The target is 6,7-dimethyl-8-ribityllumazine synthase from Laribacter hongkongensis.

Target sequence: MNPDIVNLESNLNGEGLRIGVVMARFNLPVCEGLRDACLDELLALGVEPTDITFVTVPGALEIPLALQAMAQNEDDSYDALVALGAVIRGETYHFELVSNEAGAALTRVGLDFDIPVANGVLTCDTDEQAEARMAEKGRDCARCAVEMANLQKAFYD

Starting minibinder sequence: MDELERKFRMSGFKGHVRLYKKYVARGNSPENIELAANAKSEYERAAKKLGLSEEEIQAYINA

Predicted complex (target, then binder):
Amino acid sequence: MNPDIVNLESNLNGEGLRIGVVMARFNLPVCEGLRDACLDELLALGVEPTDITFVTVPGALEIPLALQAMAQNEDDSYDALVALGAVIRGETYHFELVSNEAGAALTRVGLDFDIPVANGVLTCDTDEQAEARMAEKGRDCARCAVEMANLQKAFYD
Amino acid sequence: MDELERKFRMSGFKGHVRLYKKYVARGNSPENIELAANAKSEYERAAKKLGLSEEEIQAYINA
């Protein structure tokens, strides 16, 4: 890399960060796998347990509104938000509708409220694929939330 | 480790033990072997953080 380029390295230090997490209850075993891995990784990155707020909602389509409420909460300020959910392909077009609408709404919350939103809504064709991916996806979301929170702080501080 | 944190780690451990047993029982297809190996890797990660002994892990597998 050209030595004159300013290169901001990724920052995975979670100390001092406040993280909001919303988990859907639909496909609960997969969502619990996402949750367990995500929370464990947040703690491993140095986020204090008391700085994690955890909320559940019925399904993936309910996650964006809950995150929006967290982003607007005057009594508590989050550095990043995490969405955890699972959408498994069915025999109808319902899979694409839920997946696309949830993803679009999560992106909108992040941009509208200027807060990182890690998208942990796992979309898979089968239960087996979801079960195989849920732990890694949960850990990736934790790392994404911490890295993006720190990136945002680097520009706003 | 607080009580809630331990609860999530134990849940993850038990869940991956169940998946391991499920995929072993399905047989030796390349897909099932890989799924079982992934589940085992995950329950071993969780067991290490929980401080479970090899004997305790085996008891959950045998249950």

All structures and changes in binding described here come from prediction, not experiment.

## Round 1

Changing binder glycine 12 to alanine in helix 1 and glutamate 55 to alanine in helix 3 gave a variant that ranked far worse than the starting design, which remained the running best. Gly12 had made a backbone hydrogen bond to target Asp36, while Glu55 had no lasting contact. The variant could not be placed reliably on the target, leaving the cause unresolved.

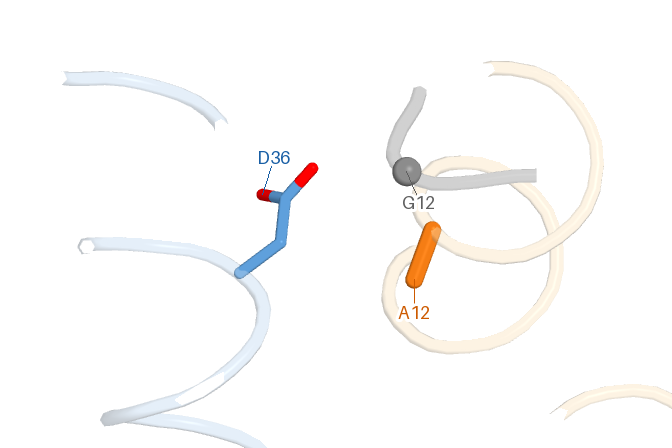
Glycine 12 to alanine, superimposed near target Asp36, with the old residue in gray, the new in orange and the target in blue. The close-ups each come from a single predicted structure, whose polar contacts are dashed; only those that persist from model to model count as bonds in the text.

## Round 2

The binder substitutions were phenylalanine 8 to histidine, serine 11 to isoleucine and lysine 49 to glutamate. The variant ranked far worse and was discarded. In helix 1, Phe8 had rested against target Arg35 and Leu39, and Ser11 had grazed Arg35 and Asp36; in helix 2, Lys49 had formed a salt bridge with target Asp40. No dependable complex emerged, perhaps because histidine is less hydrophobic or because glutamate would repel Asp40.

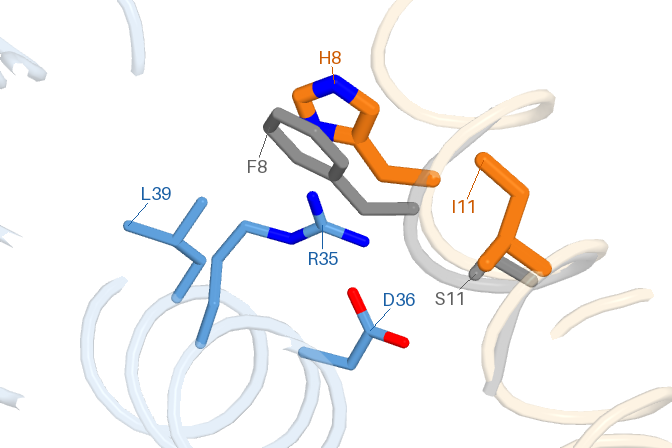
Phenylalanine 8 to histidine and serine 11 to isoleucine, superimposed near target Arg35, Asp36 and Leu39.

## Round 3

With glutamate 5 changed to glutamine and asparagine 62 to aspartate, the binder ranked far better and became the running best. In helix 1, Gln5 kept the packing of Glu5 against target Leu43 and added hydrogen bonds to the backbone and side chain of target Asp40. A neutral amide can donate hydrogen bonds where a carboxylate would be repelled, which plausibly explains the gain. Binder Asp62, in helix 3, stayed out of steady contact, but the substitutions were not tested separately.

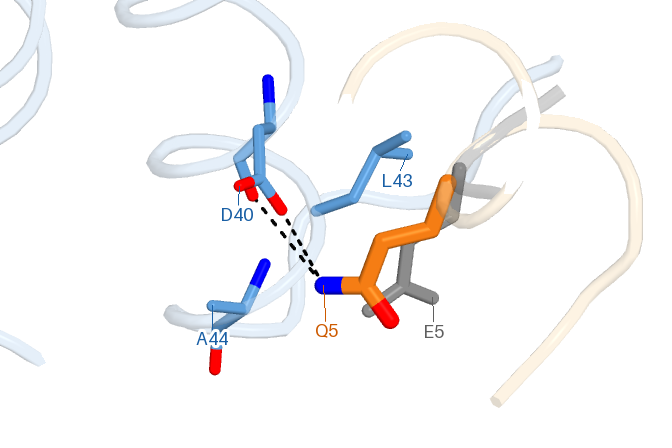
Glutamate 5 to glutamine, superimposed near target Asp40, Leu43 and Ala44.

## Round 4

This round changed binder leucine 4 to valine, leucine 19 to tryptophan and glutamate 42 to tryptophan. The result ranked far worse and was not kept. In helix 1, Leu4 had packed against target Leu43 and Pro49, and Leu19 against target Glu131. Binder Glu42, in helix 2, had lain against target Ala135 and paired with Arg139. Bulky tryptophans or the lost charge pair may explain why no convincing binding mode was found.

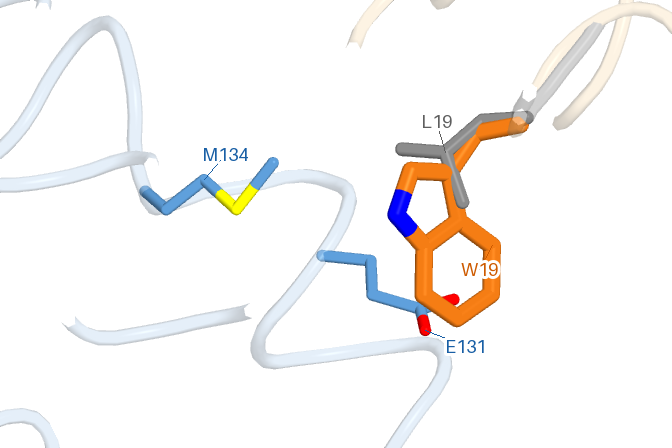
Leucine 19 to tryptophan, superimposed near target Glu131 and Met134.

## Round 5

Binder glutamine 5 to arginine, tyrosine 23 to aspartate and leucine 35 to methionine together ranked far worse, leaving the running best unchanged. Gln5 had hydrogen-bonded to target Asp40. Tyr23 in helix 1 and Leu35 in helix 2 had both leaned on target Glu128, with Tyr23 also hydrogen-bonding to target Glu131. The variant's placement was uncertain, but aspartate would replace an aromatic ring with a negative charge beside these glutamates, a likely penalty.

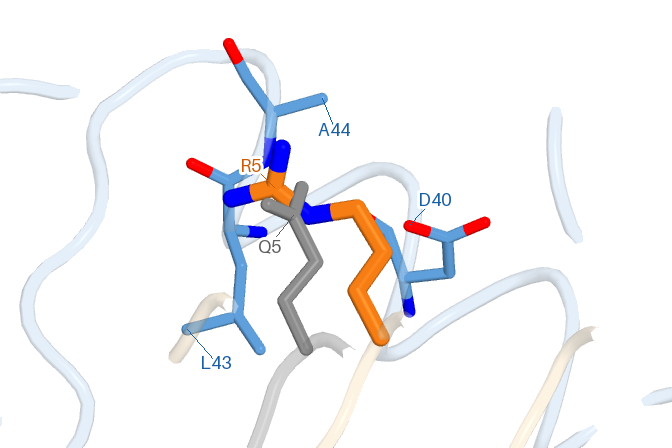
Glutamine 5 to arginine, superimposed near target Asp40, Leu43 and Ala44.

## Round 6

In binder helix 1, phenylalanine 8 was changed to lysine, arginine 9 to isoleucine and tyrosine 23 to asparagine. This design ranked far worse and was set aside. In the running best, Phe8 covered target Asp36 and Leu39, and Arg9 packed against target Asp40 and formed a salt bridge with it. No reliable pose was obtained, possibly reflecting the loss of that pairing and of the aromatic surfaces at binder positions 8 and 23.

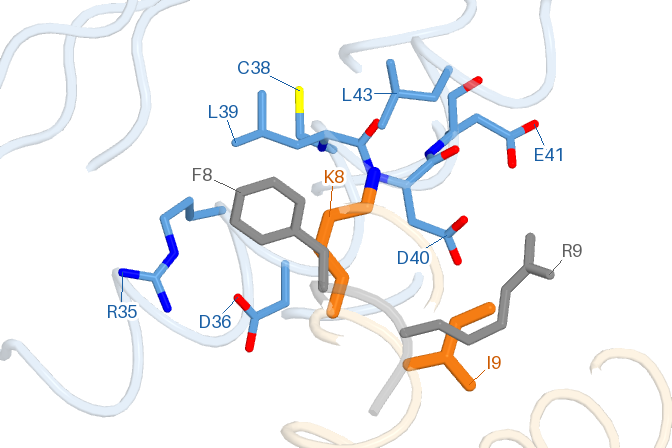
Phenylalanine 8 to lysine and arginine 9 to isoleucine, superimposed near target Asp36, Leu39, Asp40 and Leu43.

## Round 7

Binder leucine 4 to glutamine was combined with glutamate 42 to isoleucine. The pair ranked far worse and was dropped. Glutamine put a polar group where leucine had met target Leu43 and Pro49, and isoleucine could not sustain the salt bridge to target Arg139. Either could have contributed, and the modelled complex was too uncertain to distinguish them.

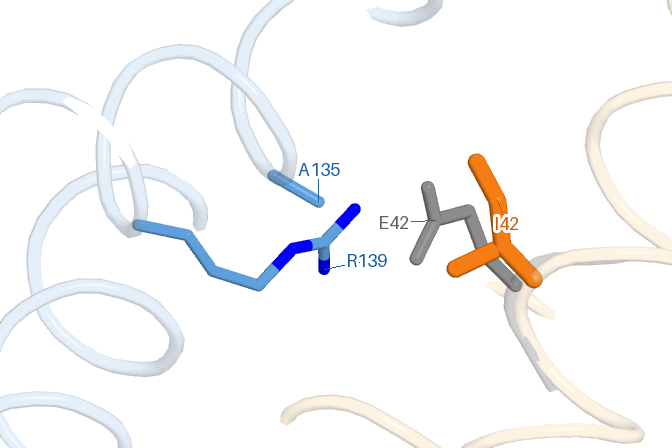
Glutamate 42 to isoleucine, superimposed near target Ala135 and Arg139.

## Round 8

Changing binder arginine 9 to lysine and tyrosine 23 to aspartate produced a design that ranked far worse, so the running best stood. Lysine retained the charge that complemented target Asp40, though with less reach than arginine. Aspartate again faced the acidic target residues Glu128 and Glu131, making it the more likely liability, although there was no trustworthy pose to confirm this.

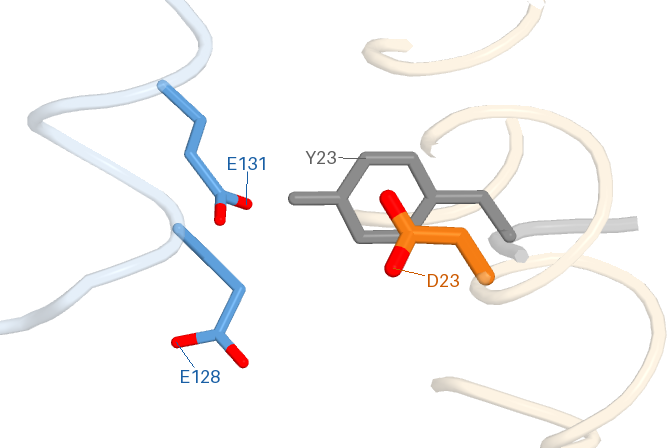
Tyrosine 23 to aspartate, superimposed near target Glu128 and Glu131.

## Round 9

The binder received leucine 4 to tyrosine and glutamate 42 to aspartate. It ranked far worse, and neither substitution was retained. Tyrosine may be too large beside target Leu43 and Pro49, while aspartate, one methylene shorter than glutamate, may reach target Arg139 poorly despite its matching charge. Without a well-defined complex, both explanations remained tentative.

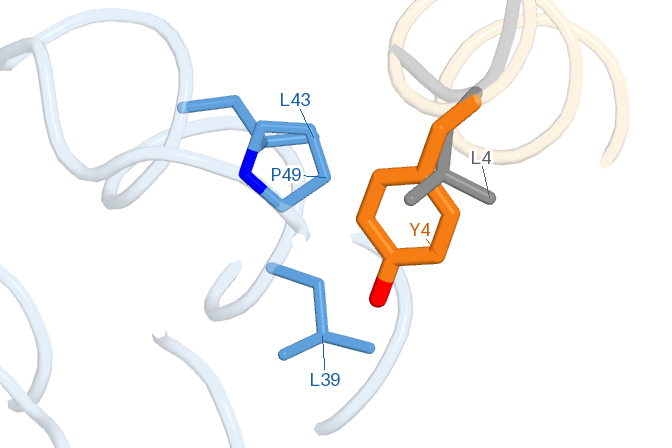
Leucine 4 to tyrosine, superimposed near target Leu39, Leu43 and Pro49.

## Round 10

Glutamine 5 to tyrosine, phenylalanine 8 to leucine and serine 11 to glutamate were introduced along binder helix 1. The variant ranked far worse and was not carried forward. It lacked the amide that had bonded to target Asp40 and the ring that had covered target Asp36 and Leu39. Binder Ser11 had hydrogen-bonded to Asp36 in the running best, and glutamate would probably repel that partner. The new contacts could not be assigned with confidence.

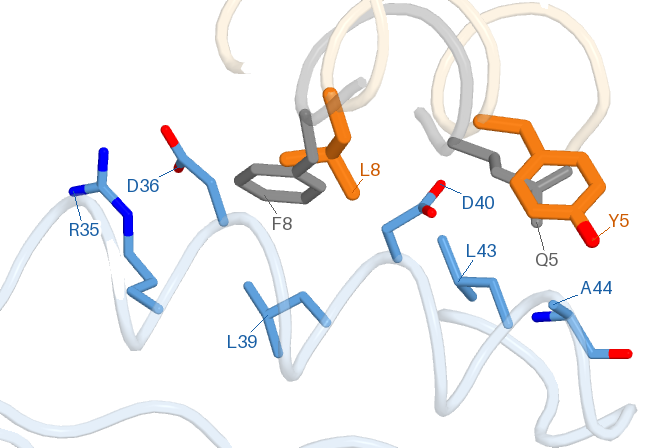
Glutamine 5 to tyrosine and phenylalanine 8 to leucine, with target Asp36, Leu39, Asp40 and Leu43.

## Round 11

Binder glycine 12 to serine, glycine 15 to threonine and asparagine 38 to threonine together ranked better, giving a new running best. In helix 2, Thr38 packed against target Ala132, which Asn38 had only brushed. In helix 1, Ser12 kept a marginal contact with target Asp36, Thr15 came into light contact with target Met134, and Phe8 gained packing against target Leu43. The threonine methyl group may suit the small, nonpolar Ala132, and replacing glycines may have steadied the helix, but these effects were not separated.

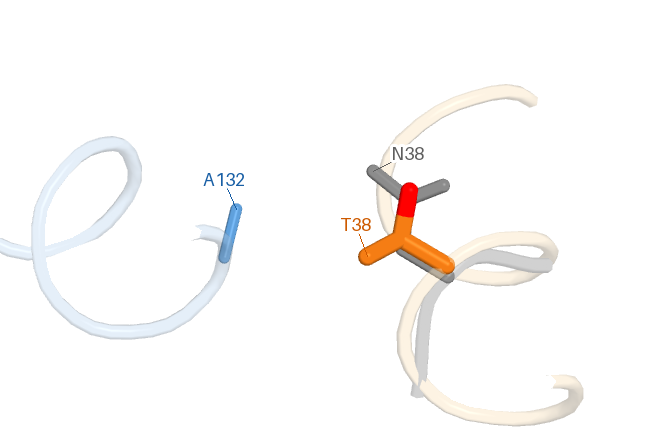
Asparagine 38 to threonine, with target Ala132.

## Round 12

With leucine 19 changed to methionine and arginine 26 to asparagine, both in helix 1, the binder ranked worse and was not kept. Met19 packed against target Glu131 as leucine had. Asn26 lost the salt bridge to target Glu128, while binder Lys49 regained its pairing with target Asp40. These contacts did not clearly explain the decline; methionine's flexibility or asparagine's low helix propensity may have contributed.

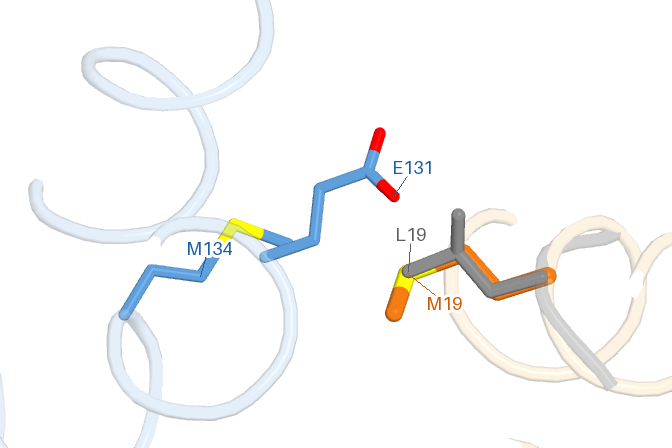
Leucine 19 to methionine, with target Glu131 and Met134.

## Round 13

The binder substitutions were aspartate 2 to asparagine, in the N-terminal loop, arginine 26 to glutamine and glutamate 42 to arginine. The design ranked far worse, and the running best was retained. The substitutions removed the charge pairings with target Glu128 and Arg139, and binder Arg42 would bring a like charge toward Arg139. That repulsion may be why no credible pose was found.

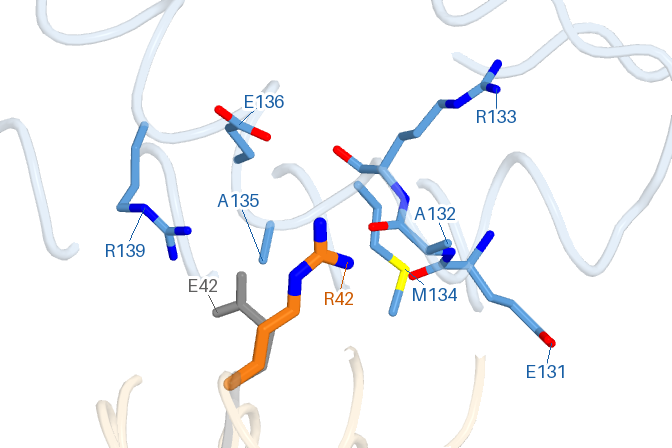
Glutamate 42 to arginine, superimposed near target Ala132, Ala135, Glu136 and Arg139.

## Round 14

Leucine 4 to alanine and lysine 7 to tyrosine were made in binder helix 1. This variant ranked better and became the running best. Ala4 still packed against target Pro49 but no longer against Leu43, and binder Phe8 also lost its packing on Leu43. Neither Lys7 nor Tyr7 engaged the target consistently. The contacts therefore did not explain the gain, though they suggested that a large side chain at position 4 was unnecessary.

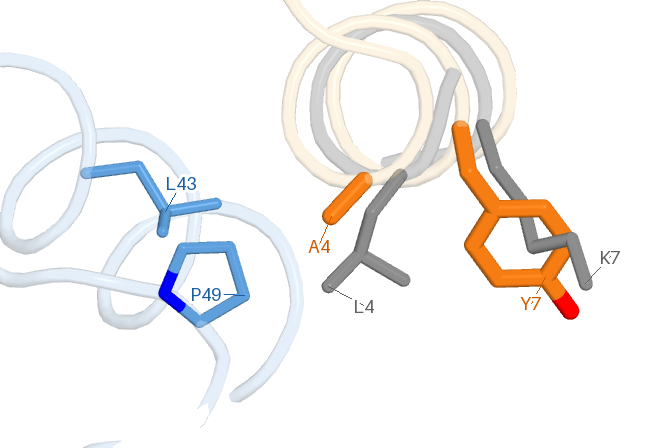
Leucine 4 to alanine and lysine 7 to tyrosine, with target Leu43 and Pro49.

## Round 15

Binder leucine 19 to asparagine, combined with arginine 45 to glutamine, ranked worse and was discarded. Asn19 only skimmed target Glu131 and Met134, whereas leucine had packed against Glu131. In helix 2, Arg45 had lain against target Arg139 despite their like charges, and Gln45 made no persistent contact. The lost packing may have outweighed any relief from repulsion.

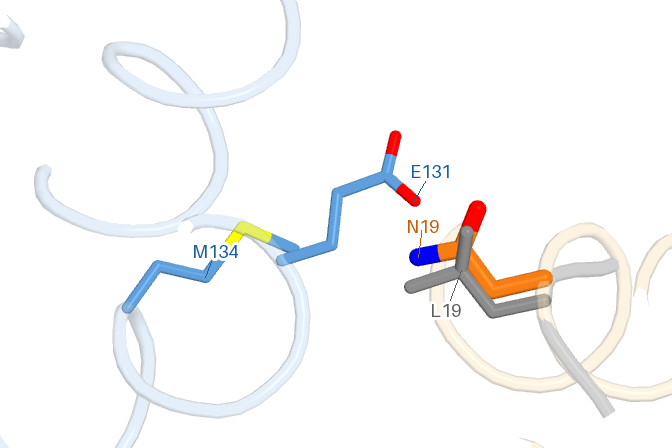
Leucine 19 to asparagine, with target Glu131 and Met134.

## Round 16

Changing binder aspartate 2 to asparagine and arginine 26 to glutamine left the ranking about the same, and the running best was not replaced. Asn2 lightly touched target Leu43 as well as Pro49, which Asp2 had grazed. Gln26 gave up the salt bridge to target Glu128, which thus appeared dispensable. This pointed to glutamate 42 to arginine as the main liability in round 13, although the binder had since changed at positions 4 and 7.

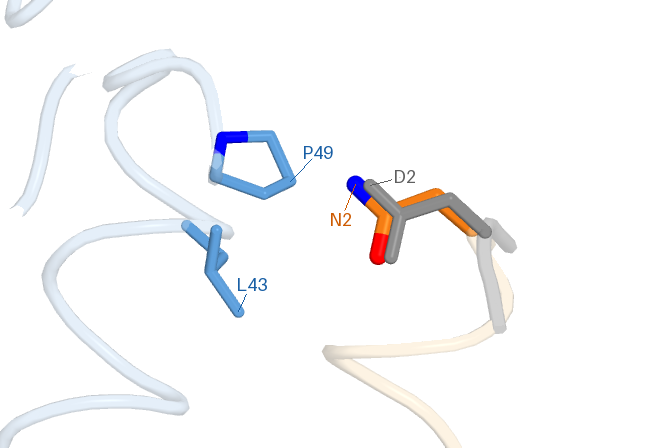
Aspartate 2 to asparagine, with target Leu43 and Pro49.

## Round 17

In binder helix 1, histidine 16 was changed to arginine, lysine 22 to arginine and arginine 26 to lysine. The variant ranked far worse and was not adopted. His16 had sat at the edge of contact with target Glu131, Met134 and Ala135, while Lys22 and Arg26 had formed salt bridges with target Glu131 and Glu128, respectively. Positions 22 and 26 kept their charge, so crowding by Arg16 or altered geometry at Arg22 seemed plausible, but the pose was too uncertain to tell.

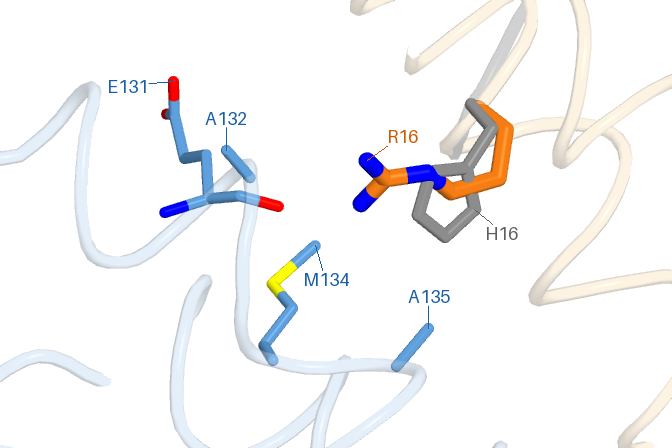
Histidine 16 to arginine, superimposed near target Glu131, Ala132, Met134 and Ala135.

## Final design and target preferences

The overall best was the design from round 14, which ranked far better than the start and had a confidently predicted interface. It carried leucine 4 to alanine, glutamate 5 to glutamine, lysine 7 to tyrosine, glycine 12 to serine, glycine 15 to threonine, asparagine 38 to threonine and asparagine 62 to aspartate.

Final sequence: MDEAQRYFRMSSFKTHVRLYKKYVARGNSPENIELAATAKSEYERAAKKLGLSEEEIQAYIDA

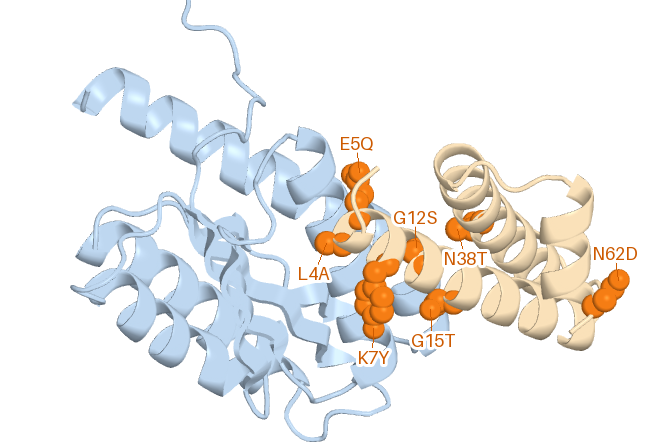
The final complex, with the target in pale blue, the binder in pale orange and side chains that differ from the start as orange spheres.

Against the target helix bearing Asp36, Leu39, Asp40 and Leu43, the predictions favored hydrogen-bond donors around an aromatic contact: on the binder, a neutral amide at position 5, phenylalanine at 8, arginine at 9 and a small hydroxyl side chain at 11. Alanine at binder position 4 sufficed beside target Pro49.

Against the target stretch from Glu128 to Arg139, they favored binder leucines at 19 and 35 and tyrosine at 23 for packing on the glutamates, lysine at 22 opposite Glu131, threonine at 38 on Ala132, and glutamate at 42 opposite Arg139. Binder Arg45 supplied further packing, whereas the charge at 26 appeared optional.

The predictions disfavored designs with acidic residues facing the target's carboxylates, as at binder positions 5, 11 and 23, and those that replaced Phe8, Leu19, Tyr23 or Glu42. Because every round combined substitutions, these single-position preferences remain inferences.